A glutamate on an exposed helix sits at the heart of this site on the small ubiquitin-related modifier (SUMO) of green algae (Chlorophyta). The binder is an antibody Fv that reaches it with tyrosines from both chains. All structures and outcomes here are computed, and none has been checked by experiment.

Target sequence: MGENKPETKQEQKGGETINIKVKDQDSNEVHFRVKTTTKFDKIMSAFCEKRGIDKQLTRFIFDGHRLRPDQTPQEVDMEEGDSIDMMLEQVGGSFKL

Starting design: VH: EVQLVQSGAEVKKPGASVKVSCKASGYNINDYFMHWVRQAPGQGLEWIGYIFAELEYYTYRRKFQGRVTMTADTSTSTVYMELSSLRSEDTAVYYCARRSLSYYYLDYWGQGTLVTVSS VL: DVQVTQSPSSLSASVGDRVTITCRSSQSNPLIPADKQFSWYLHKPGKAPQLLIYEGSNRASGVPDRFSGSGSGTDFTLTISSLQPEDFATYYCQQYYPGRYTFGQGTKVEIK

Predicted complex (target, then binder):
Amino acid sequence: MGENKPETKQEQKGGETINIKVKDQDSNEVHFRVKTTTKFDKIMSAFCEKRGIDKQLTRFIFDGHRLRPDQTPQEVDMEEGDSIDMMLEQVGGSFKL
Amino acid sequence: EVQLVQSGAEVKKPGASVKVSCKASGYNINDYFMHWVRQAPGQGLEWIGYIFAELEYYTYRRKFQGRVTMTADTSTSTVYMELSSLRSEDTAVYYCARRSLSYYYLDYWGQGTLVTVSS
Amino acid sequence: DVQVTQSPSSLSASVGDRVTITCRSSQSNPLIPADKQFSWYLHKPGKAPQLLIYEGSNRASGVPDRFSGSGSGTDFTLTISSLQPEDFATYYCQQYYPGRYTFGQGTKVEIK
């Protein structure tokens, strides 16, 4: 795989932080102030820990697409105030409800 | 090798504050939660709260809400816990302990910091 | 409020004995597998607590086979199959619940 060499565009200035929201299906919402280079794994883990949900049972959706843990807000073009939806993933035909 | 090294013992008077440090090595503190747990003399382990340094995200047990503040300094790989309005019952050994992003257990612990609150 | 209770609070045993400690919680989070919520720690005076069993039954690195964990729901057990001199310590279970990490009151294992 290639690497971003000196010809790449500059990162956002000013520490590159944005405020984003993560919401679940029950209207619970957590706000995060994150760098646009922060891996989603960190945001997902914090949200799941706060909500008491096994991260392996979840999916996180932004702009109609499932986010991967190794992606960042910058890579998916998130902007200030954007919202991520967390949904429960069906596993093996059962839920622990 | 993962190590958590805490600041030395403290003696404080009631009403004062104490700030305990926990310096991490062998990993990046932005990748893990840091918990604080204490043990008062003759008592069991008592959870205080945690911080996730990169997100400046924290959770404190309700009992400590308003008296505890957790902060991190990424440049020195150090997490701090400050407890204010100290009482004699805050006399305890205070431990920092690390937690991975996807797990709910504390895998590495600091050596402990004795805080004594006496009048 | 989540309560985590260990039984017994203390016990006396001899080297070679089989020791069983139970941990019961008043609540389990239905959105996380029960075993992922529970861990066990060994604590000796003057030393840091040490992770022993994670996720109900997995031994942490360097923990001898004589330690085992089992359980389901809100009831978990730590077993030491043949007690050794270095095993005299206080043992704590810990449960994760949203917004809280709760330790049991501890079980002190003493030499008989």
């Amino acid at each position: 795989m290639g690497e971003n060499k000196p010809e790449t565009k500059q990162e956002q200035k000013g520490g590159e932080t944005i405020n984003i929201k993560v919401k679940d299906q029950d209207s619970n919402e957590v706000h995060f102030r994150v760098k646009t280079t922060t891996k989603f794994d960190k945001i997902m883990s914090a949200f799941c820990e706060k909500r008491g949900i096994d991260k392996q049972l979840t999916r996180f959706i932004f702009d109609g697409h499932r986010l991967r843990p190794d992606q960042t807000p910058q890579e998916v073009d998130m902007e200030e105030g954007d919202s991520i939806d967390m949904m429960l993933e069906q596993v093996g035909g059962s839920f622990k409800l | 090798e993962v190590q958590l090294v805490q600041s030395g013992a403290e003696v404080k008077k009631p009403g004062a504050s104490v700030k305990v440090s926990c310096k991490a090595s062998g990993y990046n503190i932005n990748d893990y939660f840091m918990h604080w747990v204490r043990q008062a003399p003759g008592q069991g382990l008592e959870w205080i709260g945690y911080i996730f340094a990169e997100l400046e995200y924290y959770t404190y047990r309700r009992k400590f809400q308003g008296r505890v503040t957790m902060t991190a300094d990424t440049s020195t790989s150090t997490v701090y816990m400050e407890l204010s309005s100290l009482r004699s019952e805050d006399t305890a050994v205070y431990y920092c302990a690390r937690r991975s992003l996807s797990y709910y257990y504390l895998d590495y612990w600091g050596q402990g910091t004795l805080v004594t609150v006496s009048s | 409020d989540v309560q985590v209770t260990q039984s017994p609070s203390s016990l006396s045993a001899s080297v070679g004995d089989r020791v069983t400690i139970t941990c019961r919680s008043s609540q389990s989070n239905p959105l996380i597998p029960a075993d992922k919520q529970f861990s066990w720690y060994l604590h000796k005076p003057g030393k840091a607590p040490q992770l022993l069993i994670y996720e109900g039954s997995n031994r942490a690195s360097g923990v001898p086979d004589r330690f085992s964990g089992s359980g389901s729901g809100t009831d978990f057990t730590l077993t030491i199959s043949s007690l050794q001199p270095e095993d005299f310590a206080t043992y704590y279970c810990q449960q994760y619940y949203p917004g809280r990490y709760t330790f049991g009151q501890g079980t002190k294992v003493e030499i008989k």

Binder residues carry H: or L: for the heavy or light chain, and target residues have no prefix. Numbering is sequential along each chain and follows no antibody scheme.

The glutamate is Glu49, met by H:Tyr50, L:Tyr96 and L:Tyr101. Earlier on the helix, Lys42 forms salt bridges with H:Asp31 and H:Glu54. Beyond it, CDR-L1 lies along the loop of Gly52, Ile53 and Asp54.

## Round 1: CDR-H3 and CDR-L1

The H:L101D + L:K36H variant is predicted to bind far worse than the start and is dropped. H:Leu101 rests against Asp41, Lys42 and Ser45, while L:Lys36 forms a salt bridge with Asp54. The variant cannot be placed reliably, so its contacts are unknown. An aspartate may be repelled by Asp41, and a mostly neutral histidine would be a poor partner for Asp54.

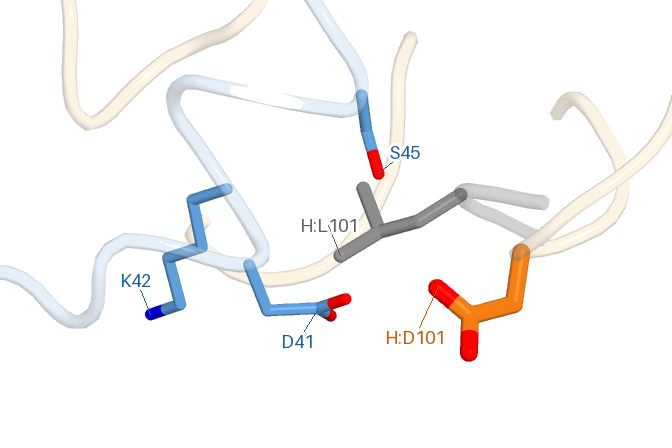
H:L101D, with the old side chain in gray, the new one in orange, and target residues Asp41, Lys42 and Ser45 in blue. The close-ups each come from a single predicted structure, whose polar contacts are dashed; the text goes by what most predictions agree on, which may be fewer bonds.

## Round 2: Edits across three loops

A quick pass on H:F52P + H:L101F + H:S102I + L:I32R suggests a large loss of predicted binding. In the start, H:Phe52 and H:Leu101 lean on Lys42, H:Ser102 hydrogen-bonds to Lys55, and L:Ile32 covers Gly52 through Asp54. No dependable complex emerges for comparison. Proline could distort CDR-H2, and isoleucine lacks serine's hydroxyl, but no single edit can be blamed.

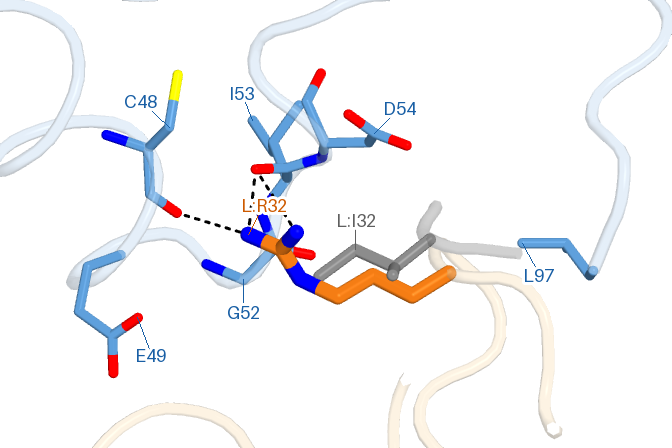
L:I32R beside target residues Gly52, Ile53 and Asp54.

## Round 3: H:Tyr57 and L:Leu31

Variant H:Y57F + L:L31Y brings a gain in predicted affinity. H:Phe57 sits against Phe32, Ala46 and Lys50 as the tyrosine did, so the hydroxyl looks dispensable. L:Tyr31 keeps the leucine's contact with Ile53 and its backbone hydrogen bond to Asp54, and also reaches Leu97. Elsewhere, L:Pro98 loses touch with Arg51.

The larger ring at L:31 plausibly covers more nonpolar surface, though either edit could supply the gain. Both are carried forward in the best design so far.

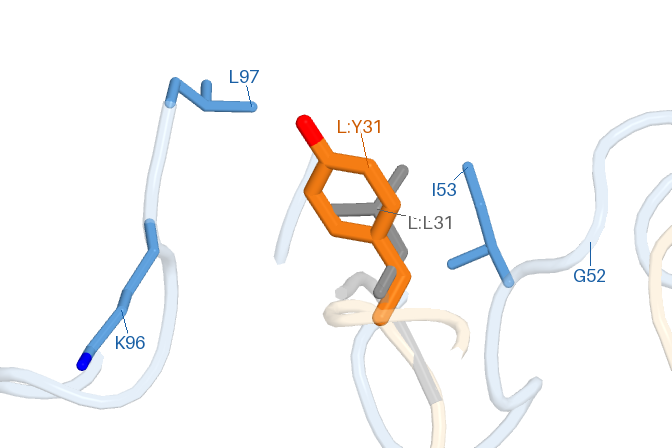
L:L31Y with target residues Gly52, Ile53, Lys96 and Leu97.

## Round 4: H:Arg99

With H:R99F, the binder is expected to grip the target worse than the best design so far. The arginine in CDR-H3 forms a salt bridge with Glu49, whereas phenylalanine finds no lasting contact. H:Tyr50 also loses its hydrogen bond to Glu49, and H:Leu101 slips off Lys42. New hydrogen bonds from H:Tyr104 to Asp54 and L:Tyr96 to Glu49 apparently fail to compensate. The glutamate seems to need its countercharge, and the arginine stays.

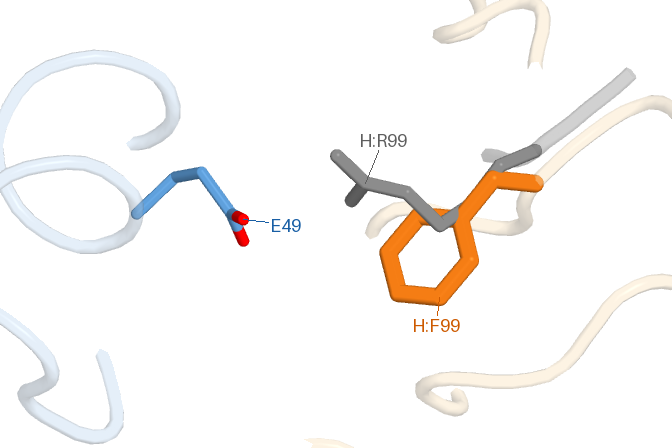
H:R99F and target residue Glu49.

## Round 5: H:Asn30

The H:N30W variant shows neither gain nor loss in predicted binding and is set aside. The asparagine in CDR-H1 makes a backbone hydrogen bond to Lys42, while tryptophan only grazes that residue. The bond probably contributes little, and the large ring finds no surface to cover.

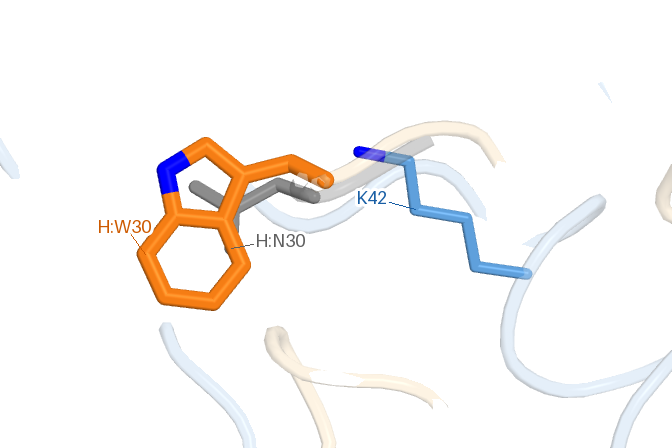
H:N30W and target residue Lys42.

## Round 6: H:Tyr104 and L:Ile32

The pair H:Y104H + L:I32Y looks neutral for modelled binding. H:Tyr104 only brushes Glu49, Ile53 and Asp54, whereas histidine hydrogen-bonds to Glu49. L:Tyr32 covers the same loop residues as isoleucine, but neighbouring L:Tyr31 loses both its Ile53 contact and its backbone bond to Asp54. Gains and losses may cancel, and neither edit is kept.

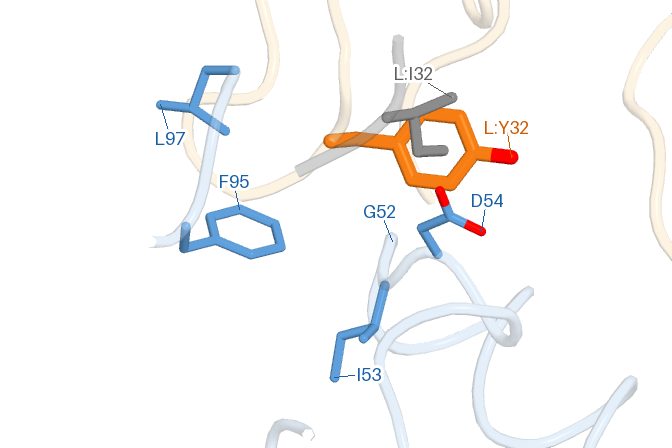
L:I32Y with target residues Gly52, Ile53, Asp54, Phe95 and Leu97.

## Round 7: H:Glu54 and H:Tyr104

Variant H:E54T + H:Y104K leaves predicted affinity about level. Threonine still touches Lys42 but gives up the glutamate's salt bridge to it and the hydrogen bond to Thr38. Meanwhile, H:Lys104 gains a salt bridge with Glu49. One charge pair may replace the other, or both may matter little. The best design so far is unchanged.

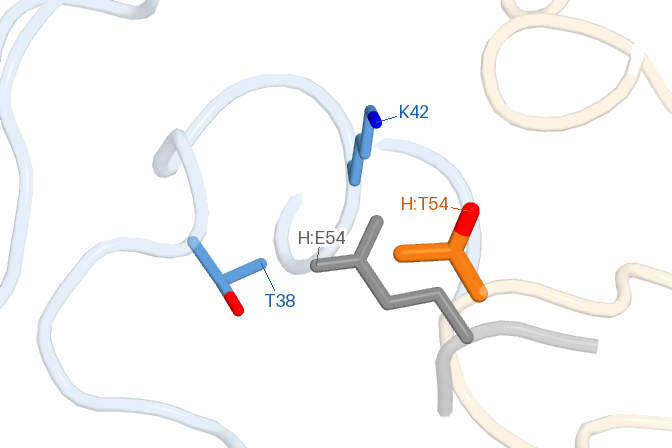
H:E54T with target residues Thr38 and Lys42.

## Round 8: H:Leu101

With H:L101S, the modelled grip weakens. Leucine lies against Lys42 and Ser45, while the short, polar serine hardly reaches Ser45. L:Tyr31 also loses its hold on Ile53 and Asp54, although new contacts appear with Val30, Arg51 and Gly52. This lone edit suggests that nonpolar bulk against the helix helps seat the whole binder. The leucine stays.

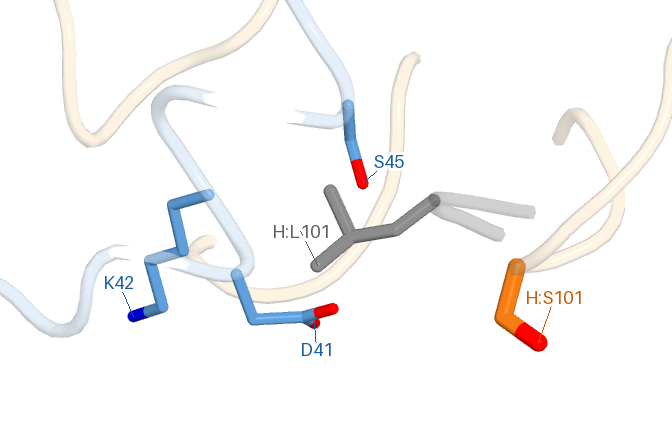
H:L101S with target residues Asp41, Lys42 and Ser45.

## Round 9: H:Phe52

The H:F52L variant is a keeper, predicted to bind better, and becomes the best design so far. Both side chains press against Lys42, whose long hydrocarbon stem suits a nonpolar neighbour. Hydrogen bonds from H:Asn30 to Lys42 and L:Tyr101 to Glu49 disappear, so the contacts do not explain the gain. Leucine may simply fit more easily than a rigid ring.

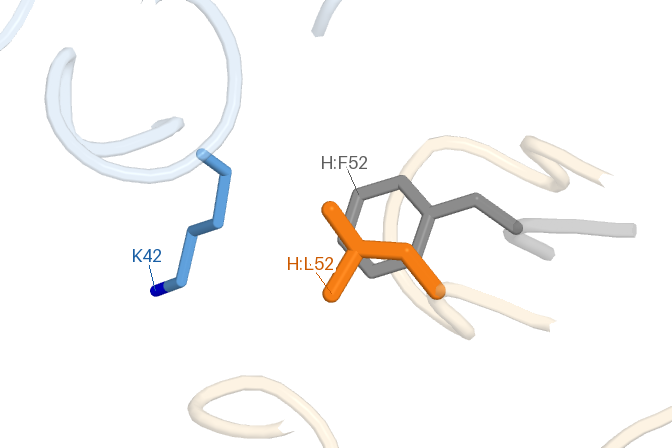
H:F52L and target residue Lys42.

## Round 10: Both chains together

A quick pass on H:L52Q + H:Y104E + L:N29Y + L:P30F points to far weaker predicted binding, and all are discarded. Beforehand, H:Leu52 rests on Lys42, L:Asn29 hydrogen-bonds to the Gly52 backbone, and the other two positions make only glancing contact. The variant has no trustworthy placement. Possible causes include a polar group against the lysine's stem, an acid near Glu49 and Asp54, and crowding in CDR-L1.

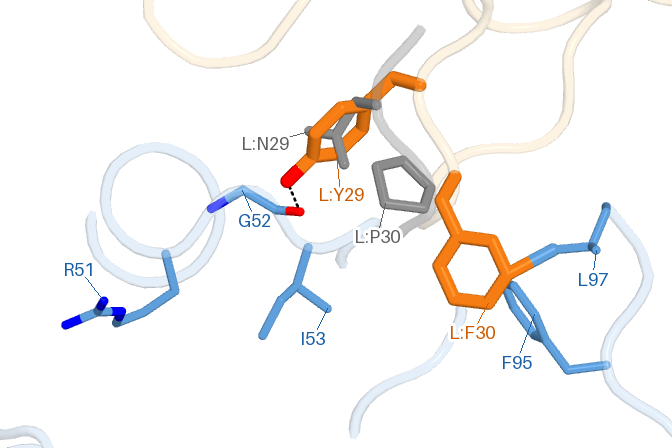
L:N29Y + L:P30F with target residues Arg51, Gly52, Ile53, Phe95 and Leu97.

## Round 11: CDR-H3 and the light chain

Variant H:S102D + L:I32V + L:D35N + L:Y96F raises predicted affinity. H:Asp102 turns serine's hydrogen bond with Lys55 into a salt bridge, despite lying near the like-charged Asp41. The smaller L:Val32 keeps only the Asp54 contact, L:35 has no steady partner before or after, and L:Phe96 gives up the tyrosine's contacts with Glu49. Elsewhere, H:Tyr104 settles against Asp54, L:Pro98 meets Glu49, and L:Tyr101 regains its hydrogen bond to Glu49.

The new salt bridge is an attractive explanation, but its effect is not isolated. All four edits enter the best design so far.

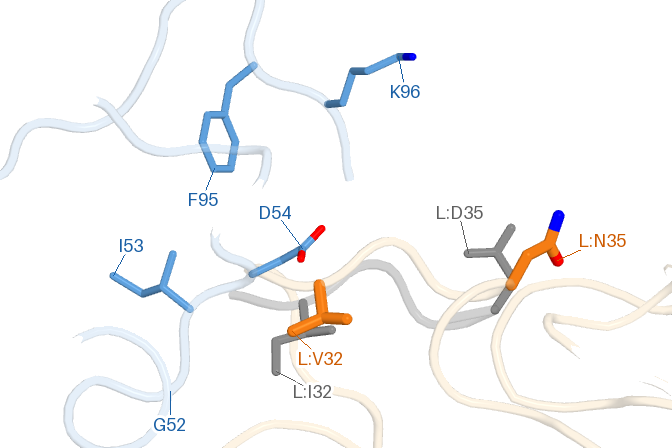
L:I32V + L:D35N with target residues Gly52, Ile53, Asp54, Phe95 and Lys96.

## Round 12: H:Arg99 revisited

With H:R99Y, the binder is predicted to hold the target less well. Tyrosine touches and hydrogen-bonds to Glu49, but the salt bridge is gone, as are the H:Tyr50 hydrogen bond and H:Phe57 contact with that residue. Gains elsewhere, including a backbone bond from L:Gly99 to Glu49, appear insufficient. Together with round 4, this suggests that a neutral ring cannot replace the charge, so arginine remains.

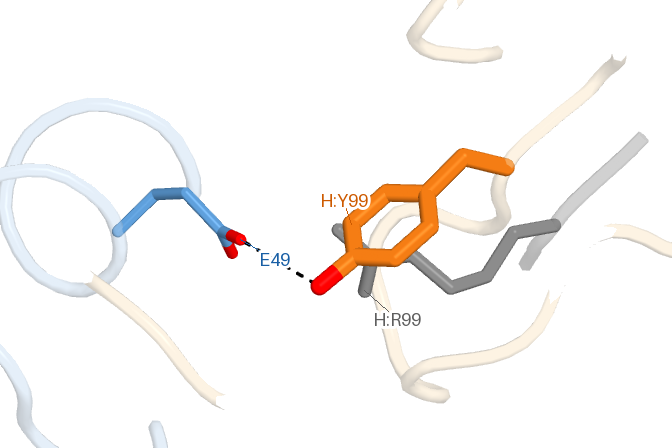
H:R99Y and target residue Glu49.

## Round 13: CDR-H2 and the light chain

The H:L52D + L:P30Q + L:Y31R + L:P98L variant is computed to bind far worse and is dropped. In the best design so far, H:Leu52 contacts Lys42, L:Pro30 skims Phe95, L:Tyr31 lies on Ile53 and Phe95, and L:Pro98 meets Glu49 and Gly52. The new arrangement is too uncertain to read. Charges at two packing positions may be costly, and removing the prolines may loosen the loops.

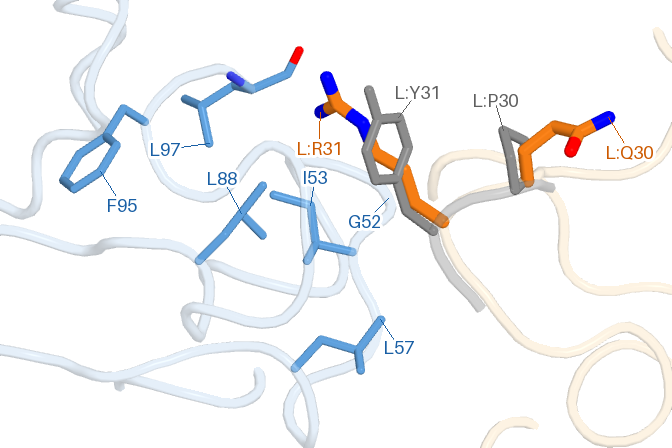
L:Y31R + L:P30Q with target residues including Ile53, Leu88 and Phe95.

## Round 14: H:Tyr50 and H:Tyr104

The pair H:Y50F + H:Y104E seems to hurt predicted binding and is not kept. H:Phe50 still touches Glu49 but has no hydroxyl to bond with it. H:Tyr104, which by now lies against Asp54 and hydrogen-bonds to it, becomes an acid beside an acid. Either change could account for the loss, which comes despite a new backbone bond from H:Leu101 to Lys55.

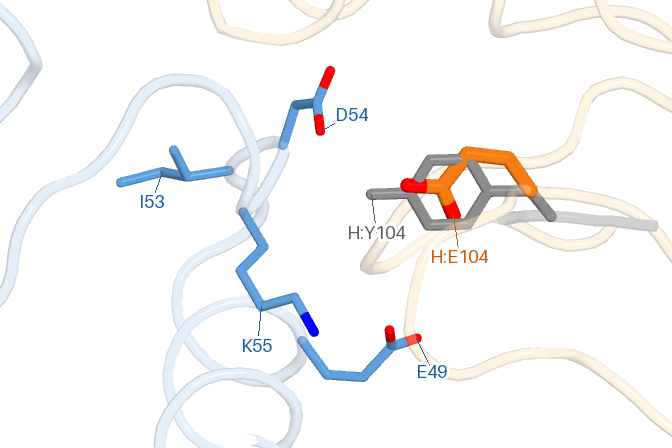
H:Y104E with target residues Glu49, Ile53, Asp54 and Lys55.

## Round 15: H:Leu101 and L:Tyr31

Variant H:L101G + L:Y31W lowers predicted affinity and is set aside. Glycine surrenders leucine's packing against Asp41, Lys42 and Ser45, leaving faint contact with Ser45 and Lys55. L:Trp31 keeps Ile53 and the backbone bond to Asp54 while trading Phe95 for Leu88. Round 8 makes the missing leucine the likelier cause, though tryptophan is not tested alone.

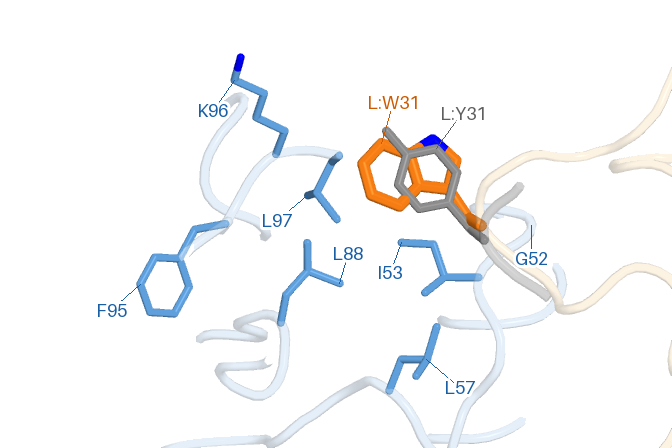
L:Y31W with target residues including Ile53, Leu88 and Phe95.

## What this target wants

The best design overall comes from round 11 and is predicted to bind far better than the start. It carries H:F52L + H:Y57F + H:S102D + L:L31Y + L:I32V + L:D35N + L:Y96F.

Final design: VH: EVQLVQSGAEVKKPGASVKVSCKASGYNINDYFMHWVRQAPGQGLEWIGYILAELEFYTYRRKFQGRVTMTADTSTSTVYMELSSLRSEDTAVYYCARRSLDYYYLDYWGQGTLVTVSS VL: DVQVTQSPSSLSASVGDRVTITCRSSQSNPYVPANKQFSWYLHKPGKAPQLLIYEGSNRASGVPDRFSGSGSGTDFTLTISSLQPEDFATYYCQQFYPGRYTFGQGTKVEIK

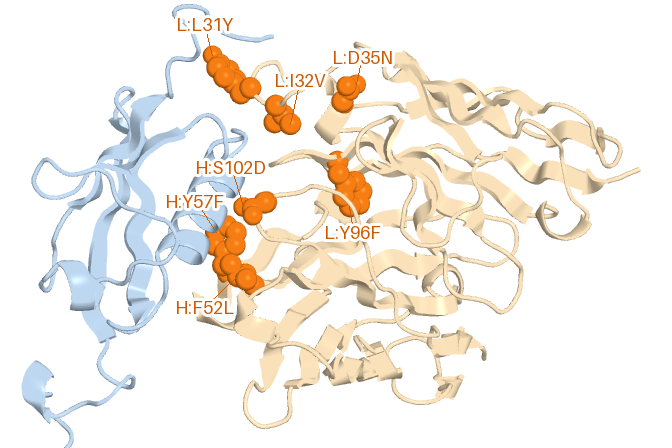
The final complex, with the target in pale blue, the binder in pale orange, and side chains that differ from the start as orange spheres.

The predictions favor a positive charge at H:99 facing Glu49, supported by the hydroxyls of H:Tyr50 and L:Tyr101. Along the helix, they favor leucine at H:52 and H:101. The preferences at H:52, H:99 and H:101 rest on single edits and are the firmest.

Evidence from combined edits supports phenylalanine at H:57, tyrosine at L:31 against Ile53 and Phe95, and aspartate at H:102 facing Lys55. The favored design also pairs Lys42 with H:Asp31 and H:Glu54, and Asp54 with L:Lys36, while H:30 and L:32 appear to tolerate some change.

The predictions argue against neutral rings at H:99 and small or polar residues at H:101. More tentatively, they disfavor an acid at H:104, proline or polar residues at H:52, and removal of the H:Tyr50 hydroxyl.